Designing a minibinder against NreC

The binder covers a largely helical surface of the bacterial oxygen regulatory protein NreC, where exposed hydrophobic side chains lie among charged residues and beside loops rich in glycine and serine. Every structure and outcome described here comes from prediction, and none has been measured.

Target sequence: MAKIRVLLTDDHTLFRQGIRTLLSAENDMEVAGEAGNASDAVTVARQVRPDVVLMDIGMTGMSSFEATRIIRKERPETRVVFLSMYDDEDYLAECVDIGASGYVLKESPIDQLVTAIREVHRGGSFLSPRLLTRLVDDFRMQGRGPRQPRFGTLTKRELEILKMLAEGKSVKEIATGFELSVKTVEAHKFNLMRKLDIHNKAQLVQYAIQKKVIRLPEPIPGWG

Starting binder, 85 residues in four helices: SKDAEEVDKLIDKVEKIAEKNKDPLFAIAYGFIMLKKFKKRGVPKSLIRKVLKKMIKILEKGEKKNPDVSEELLDMVKREYKEYR

Structure prediction before any mutation:
């Protein structure tokens, strides 16, 4: 069985070494080359003729999107899977526009990356289902600000933290109560406020009362 | 109008993405990314509904490598389509 030949492109040497080790454990693929930047990825792709290129986003110098256009134009058989530190939807849209076959978050489990490589090599595409769910939720929440956000987009932890914030507890108090770091609670607070399109504590409290996440001594007039 | 032209272009793009990929998920992802921008811009609901309808057709006819995920996604898109009636 011929091995899938993979080109690793990432400017973080330790991350690249880790990926190489993990991919080498798979019997159906091999690391055929490496590059530390997008320009070198083009050069190495010409020499190695990989089946799949793992292309990091955000490297300095030549854009990863520009390199992908060149690689794909010169050898359409070569499939490109982008690696990203976060799920920036503009990056995903650009990846689609330039003809990339996959998009994987760097924090994803390695089995998602292995699956992505196999699927794109077979002529398919790969996008994490959880990323797709997030895109649907982002569409739903657009224009729905503090009026009627959906609880279904919040994680269990985010909902718990929303409740505590709306009850007037500080980030420090919440961290102590859940035995979490202040940094962790702030990250959850940031994420829930972003998901609900809430920009200050007053909006957060109004949302929580309107959705009956919390009870107050006096009911809010006009709750619809 | 410009909104109608952009919607037609998006529908064509989503169809091409779906034909190029054997799995409809990339096409649906692109669709929702662009629909979010249309919604923010105030594109009429009838035009957004038109795109959602096309996305439903793509999901109903597309290859389903993970049937549970595809079925859940189809239900979500149908729910949004009803919201825009």
């Amino acid at each position: 069985m011929a091995k899938i030949r993979v080109l690793l492109t990432d400017d973080h040497t330790l991350f690249r070494q880790g990926i190489r080790t993990l991919l080498s454990a798979e019997n159906d693929m091999e690391v055929a080359g490496e590059a530390g930047n997008a320009s070198d990825a083009v050069t190495v792709a010409r020499q190695v003729r990989p089946d799949v290129v793992l292309m990091d986003i955000g490297m300095t110098g030549m854009s990863s999107f520009e390199a992908t256009r060149i690689i794909r134009k010169e050898r359409p058989e070569t499939r490109v899977v982008f690696l990203s530190m976060y799920d920036d939807e503009d990056y995903l849209a650009e990846c689609v526009d330039i003809g990339a076959s996959g998009y994987v978050l760097k924090e994803s489990p390695i089995d998602q990356l292995v699956t992505a490589i196999r699927e794109v090599h077979r002529g398919g595409s790969f996008l994490s289902p959880r990323l797709l769910t997030r895109l649907v939720d982002d569409f739903r929440m657009q224009g729905r600000g503090p009026r009627q956000p959906r609880f279904g987009t919040l994680t269990k932890r985010e909902l718990e933290i929303l409740k505590m914030l709306a009850e007037g507890k500080s980030v420090k108090e919440i961290a102590t109560g859940f035995e979490l770091s202040v940094k962790t609670v702030e990250a959850h607070k940031f994420n829930l406020m972003r998901k609900l399109d809430i920009h200050n504590k007053a909006q957060l409290v109004q949302y929580a009362i309107q959705k009956k996440v919390i009870r107050l001594p006096e009911p809010i007039p006009g709750w619809g | 109008s410009k909104d109608a032209e952009e919607v037609d272009k998006l529908i064509d793009k989503v169809e091409k993405i779906a034909e190029k990929n054997k799995d409809p998920l990339f096409a649906i992802a692109y669709g929702f990314i662009m629909l979010k921008k249309f919604k923010k811009r105030g594109v009429p609901k009838s035009l957004i509904r038109k795109v959602l309808k096309k996305m439903i057709k793509i999901l109903e006819k597309g290859e389903k490598k993970n049937p549970d995920v595809s079925e859940e996604l189809l239900d979500m898109v149908k729910r949004e389509y009803k919201e825009y009636r």

At the start, binder helix 2 makes most of the contacts. Its Phe26, Tyr30 and Ile33 cover the patch around target Ala93 and Val96, while Phe32 meets target Leu135, Val136 and Phe139. Binder Lys13, Lys36 and Lys37 pair with target Asp97, Glu89 and Asp90, respectively. This design is the first running best.

Mutant 1. Problem: What comes of Asn21Met in the first loop, with Ile28Met and Lys39Ile in helix 2? Solution: The mutant ranks far lower, and no reliable bound arrangement emerges. Binder Lys39 normally hydrogen-bonds to the backbone of target Phe139, Arg140 and Gln142, which an isoleucine side chain cannot do. That may contribute, but so may replacing Asn21, which touches target Ser125, or Ile28, which has no lasting target contact.

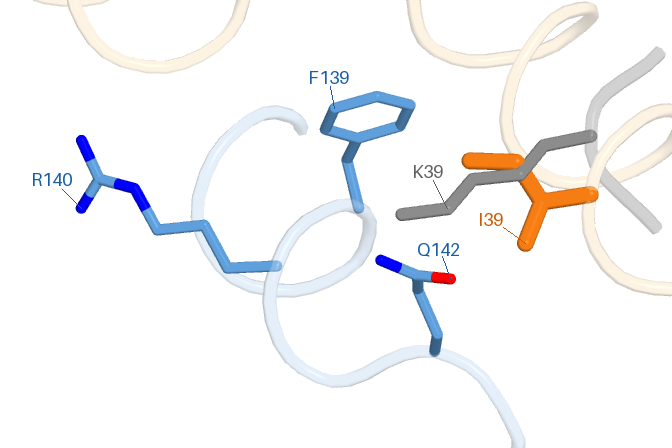
Lys39Ile with target Phe139, Arg140 and Gln142, showing the old side chain in gray, the new one in orange and target residues in blue. In every panel, a dashed line is a polar contact in that particular model; the text counts only contacts that most of the models share.

Mutant 2. Problem: How does the binder fare with Asn21Phe, Lys37Arg in helix 2 and Glu83Lys in helix 4? Solution: It comes out behind in the prediction. Phe21 spreads over target Ser101, Gly124 and Ser125, and Arg37 keeps the salt bridge to target Asp90. Lys83, however, brings a positive charge near target Arg140, whose backbone loses its hydrogen bond from binder Lys39. Repulsion in this arrangement is one possible cause.

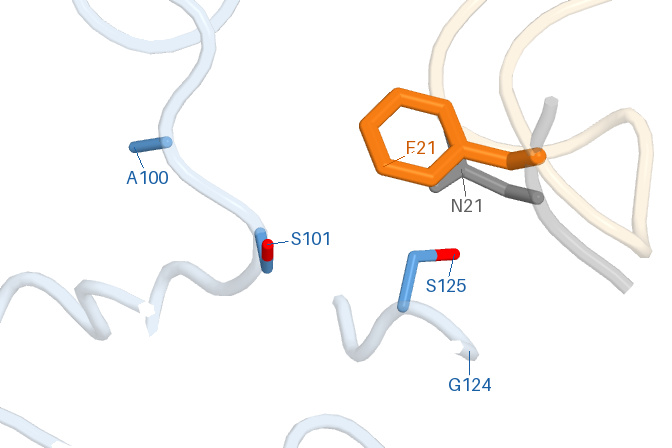
Asn21Phe with target Ser101, Gly124 and Ser125.

Mutant 3. Problem: What if Lys20Glu in helix 1 joins Glu80Asn and Glu83Lys in helix 4? Solution: The set is predicted to be strongly deleterious. Glu20 removes a positive charge near target Arg72 but only grazes target Arg79. Asn80 stays against target Phe139 and gives up the salt bridge to target Arg140, which Lys83 just brushes. Removing two acids near that arginine may be costly.

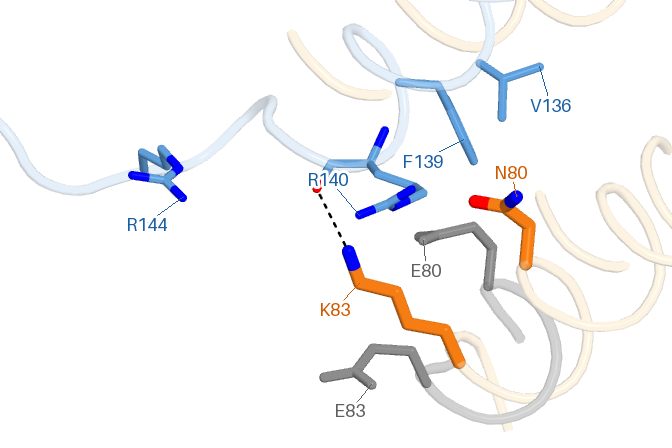
Glu80Asn and Glu83Lys with target Phe139, Arg140 and Arg144.

Mutant 4. Problem: What do Leu52His in helix 3 and Met76Val in helix 4 do? Solution: They are predicted to destabilize the complex severely, leaving the binder's placement uncertain. In the running best, Met76 rests on target Val136, while Leu52 has no consistent target partner. A polar histidine might disturb the binder's own packing, though neither replacement is tested alone.

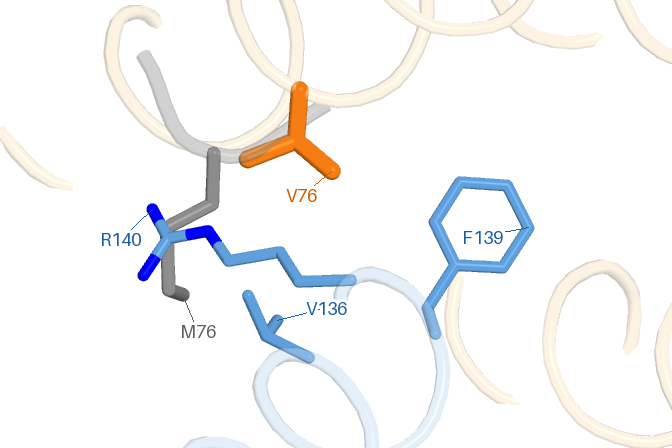
Met76Val with target Val136, Phe139 and Arg140.

Mutant 5. Problem: Where does Lys39Pro rank when combined with Arg79Ala and Glu80Asn in helix 4? Solution: It ranks far lower, with no dependable model of the complex. Proline cannot supply the lysine's hydrogen bonds and may distort helix 2, while asparagine lacks the charge to pair with target Arg140. Binder Arg79 has no regular target contact to lose.

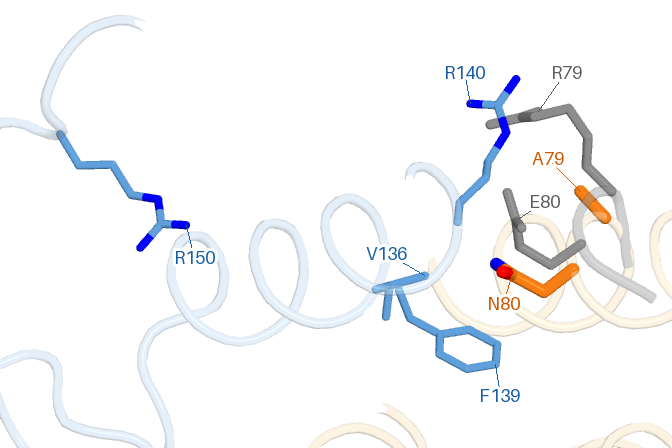
Glu80Asn and Arg79Ala with target Val136, Phe139 and Arg140.

Mutant 6. Problem: What follows from pairing Glu80Asn with the loop replacement Pro44Ser? Solution: The pair is expected to hurt. Asn80 again holds target Phe139 without the salt bridge to Arg140. Binder position 44 makes no sustained contact in either form, so the cost could reflect the missing charge pair, a more flexible loop, or both.

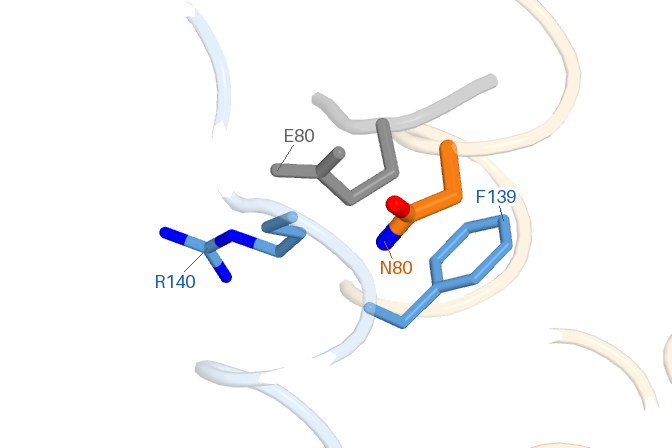
Glu80Asn with target Phe139 and Arg140.

Mutant 7. Problem: How do Phe26His and Lys39Asn, both in helix 2, compare with the running best? Solution: They come out behind in the prediction. His26 keeps target Val96 and Leu127 but trades Ser101 and Gly102 for Ser125 and Phe126. The shorter Asn39 touches only target Gln142 and loses the backbone hydrogen bonds. That loss, or a polar ring on a hydrophobic patch, could be responsible.

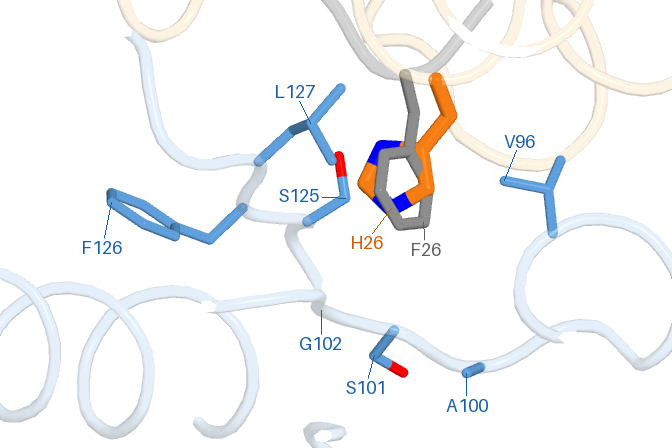
Phe26His with target Val96, Ser125, Phe126 and Leu127.

Mutant 8. Problem: What is the effect of Lys40Ala in helix 2 together with Met76Val? Solution: It is predicted to be neutral, and the running best is unchanged. Though smaller, Ala40 still reaches target Gln142, and Val76 still reaches target Val136. Tolerance of valine here suggests that Leu52His is the greater liability in mutant 4.

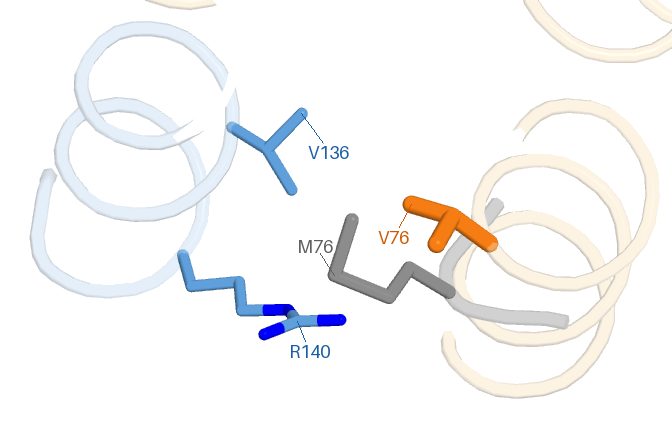
Met76Val with target Val136 and Arg140.

Mutant 9. Problem: What happens with Phe26Leu and Met76Leu? Solution: The mutant ranks about level and is not carried forward. Leu26 retains target Val96 and Ser101, exchanging Gly102 and Leu127 for Ser125, while Leu76 stays on target Val136. Both binder positions seem to accept another hydrophobic side chain.

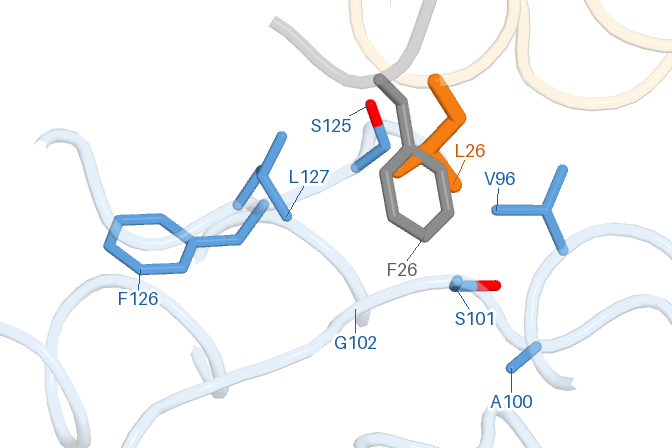
Phe26Leu with target Val96, Ser101 and Ser125.

Mutant 10. Problem: How does the complex respond to Lys22Tyr in the first loop and Phe32Val in helix 2? Solution: A large destabilization is predicted, and the binder cannot be placed with confidence. The original Lys22 only skims target Arg122 and Gly123, whereas Phe32 covers target Leu135, Val136 and Phe139. Valine may be too short for that patch, although the bulky tyrosine could also interfere.

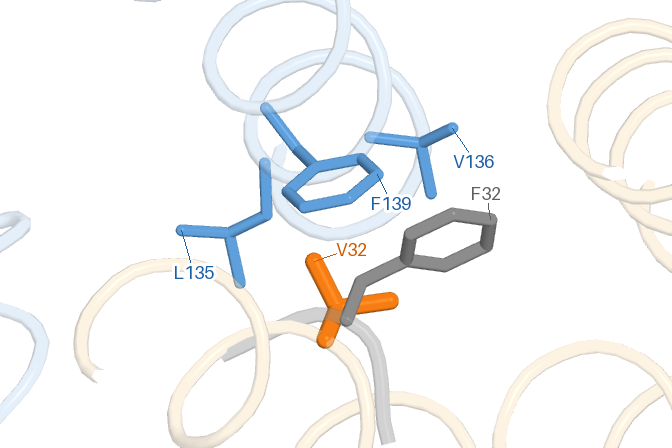
Phe32Val with target Leu135, Val136 and Phe139.

Mutant 11. Problem: What comes of combining Phe26Leu, Phe32Ile and Glu80Asn? Solution: The mutant comes out ahead in the prediction and becomes the running best. Leu26 sits on target Val96, Ser101 and Ser125, while Ile32 and Asn80 each keep only target Phe139. Elsewhere, binder Lys22 and Lys65 gain hydrogen bonds to the backbone of target Gly123 and Ser125, respectively, and binder Met76 reaches Phe139. Binder Lys39 loses its bonds to target Phe139 and Arg140. The gain may come from this redistribution of contacts, and no single replacement can be credited.

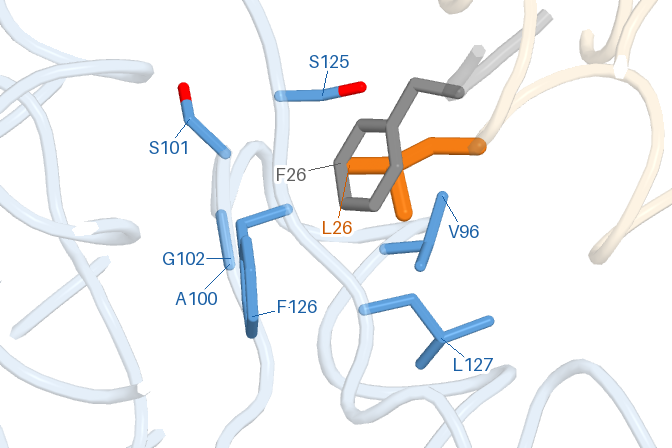
Phe26Leu with target Val96, Ser101, Ser125 and Leu127.

Mutant 12. Problem: What do Ile32Met and Glu83Lys do to this new running best? Solution: They are predicted to be beneficial, and both are kept. Met32 stays on target Phe139. Where Glu83 only brushes the target, Lys83 donates a hydrogen bond to the backbone of target Gln142, and binder Lys39 settles against that glutamine again. Lys83 also appears in the lower-ranked mutants 2 and 3, so its value may depend on its neighbors.

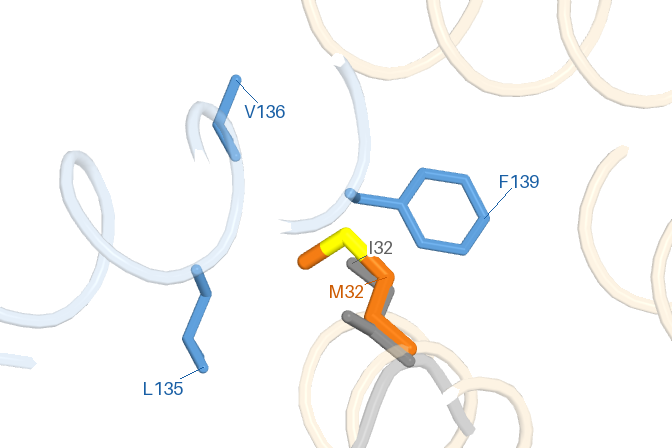
Ile32Met with target Leu135, Val136 and Phe139.

Mutant 13. Problem: Where do Lys40Ala, Leu52His and the loop replacement Lys64Asp leave the design? Solution: It ranks lower. Binder Leu52 by now touches target Phe139, and histidine keeps that contact with a more polar side chain. Positions 40 and 64 have no steady partners, but binder Lys65 loses its bond to target Ser125, and binder Lys20 approaches the like charge of target Arg72. Any of these changes could contribute.

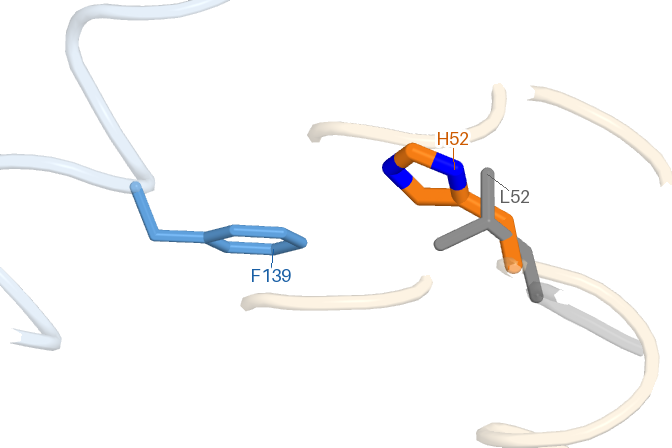
Leu52His with target Phe139.

Mutant 14. Problem: What if Asp23Tyr in the first loop accompanies Arg79Asn and Lys83His in helix 4? Solution: The set is expected to hurt badly. Asp23 hydrogen-bonds to both the backbone and side chain of target Ser125, whereas Tyr23 simply leans on Gly124. Binder Asn21, Lys22 and Lys65 also lose polar contacts, suggesting that the aspartate supports a network. His83 loses the bond to target Gln142, and binder position 79 remains without a partner.

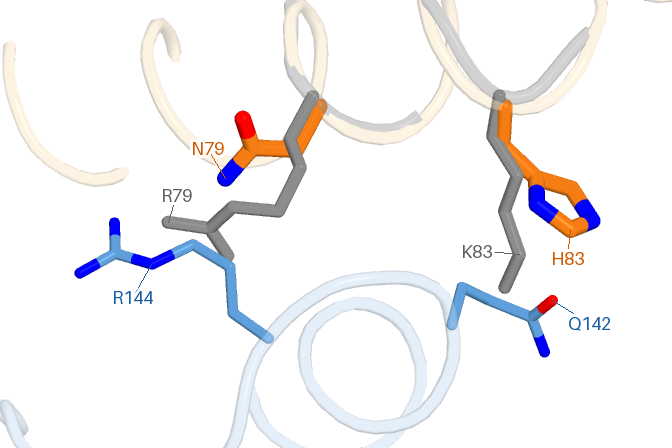
Lys83His and Arg79Asn with target Gln142 and Arg144, the old binder overlaid on the new pose.

Mutant 15. Problem: How does the binder fare with Asp23Glu, Leu26Met and Met32Gln? Solution: It falls far behind in the prediction, with no trustworthy bound structure. The longer Glu23 may misalign the bonds to target Ser125, Met26 may fit differently against target Val96, and Gln32 puts a polar amide where methionine meets target Phe139. Without new contacts to inspect, these remain guesses.

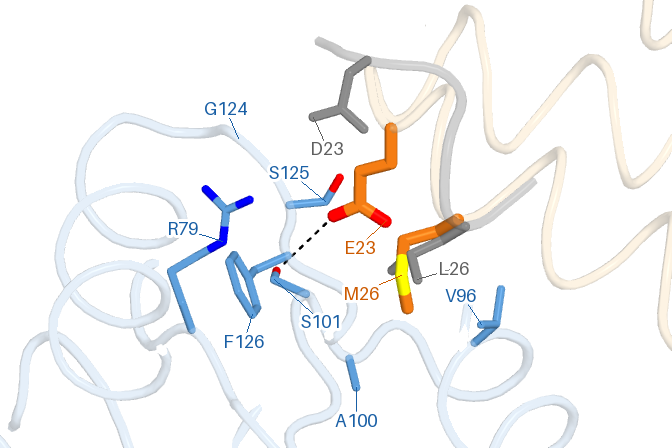
Leu26Met and Asp23Glu with target Val96, Ser101 and Ser125.

Mutant 16. Problem: What follows from Leu25Ala and Leu26Met in helix 2, with Leu73Ile in helix 4? Solution: The combination is predicted to be highly deleterious. Ala25 scarcely reaches target Leu127 and Leu132, which leucine covers, and Met26 keeps target Val96 but leaves Ser101 and Ser125 for Gly102. The binder shifts, with Ile73 now against target Leu132, Thr133 and Val136, while binder residues 21 to 23 lose hydrogen bonds. The added packing apparently cannot offset the losses.

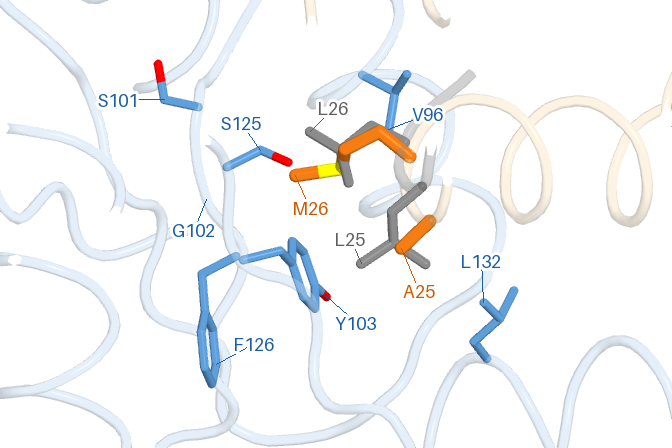
Leu26Met and Leu25Ala with target Val96, Gly102 and Leu132.

Mutant 17. Problem: What is the effect of Lys20Glu with Asp23Asn? Solution: The pair is predicted to destabilize the complex. Binder position 20 hardly meets the target either way. Asn23 keeps the bond to the side chain of target Ser125 but loses the one to its backbone. Binder Asn21 loses its bond to target Ser101, and binder Lys65 its links to target Glu119 and Ser125. A neutral amide seems a poor substitute for the carboxylate, though Glu20 may share the blame.

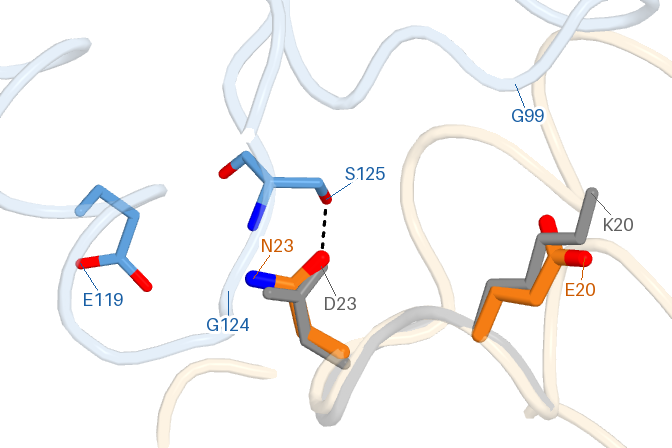
Asp23Asn and Lys20Glu with target Gly99, Glu119 and Ser125, the old binder overlaid on the new pose.

The overall best is mutant 12, which carries Phe26Leu, Phe32Met, Glu80Asn and Glu83Lys relative to the start. It ranks far higher than the starting binder, and its interface is predicted with confidence.

Final sequence: SKDAEEVDKLIDKVEKIAEKNKDPLLAIAYGMIMLKKFKKRGVPKSLIRKVLKKMIKILEKGEKKNPDVSEELLDMVKRNYKKYR

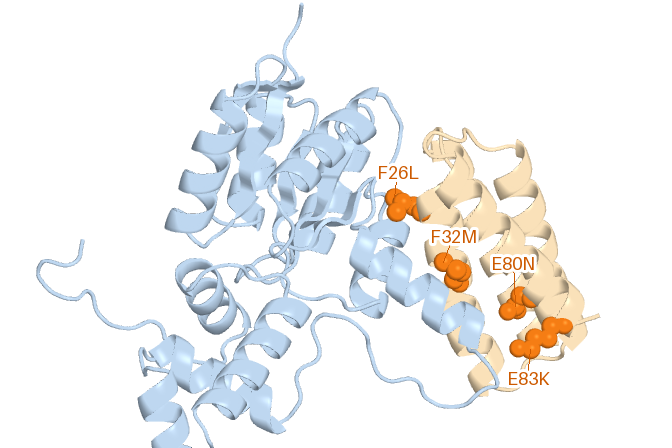
The final complex, with the target in pale blue, the binder in pale orange and side chains that differ from the start as orange spheres.

The predictions favor a binder that covers the hydrophobic patches of NreC. Binder Ile17, Leu26, Tyr30 and Ile33 cover the region of target Ala93 and Val96, and binder Leu25 spans target Leu127 and Leu132. Binder Met32, Leu35, Leu52 and Met76 surround target Phe139, joined by Asn80. Positions 26 and 32 need not be aromatic: leucine suits the former, and isoleucine or methionine the latter.

Around this core, the predictions favor well-matched polar groups. Lysines at binder positions 13, 36, 37 and 65 meet target acids, binder Glu72 pairs with target Arg140, and binder Lys39 and Lys83 hydrogen-bond to target Gln142. The binder loop at 21 to 23 holds target Ser101, Arg122, Gly123 and Ser125, with aspartate preferred at 23.

The predictions disfavor designs that replace binder Asp23 or Lys39, shrink Leu25 to alanine, or put histidine or methionine at 26, valine or glutamine at 32, or histidine at 52. Each of these cautions is an inference from mutants that carry more than one replacement.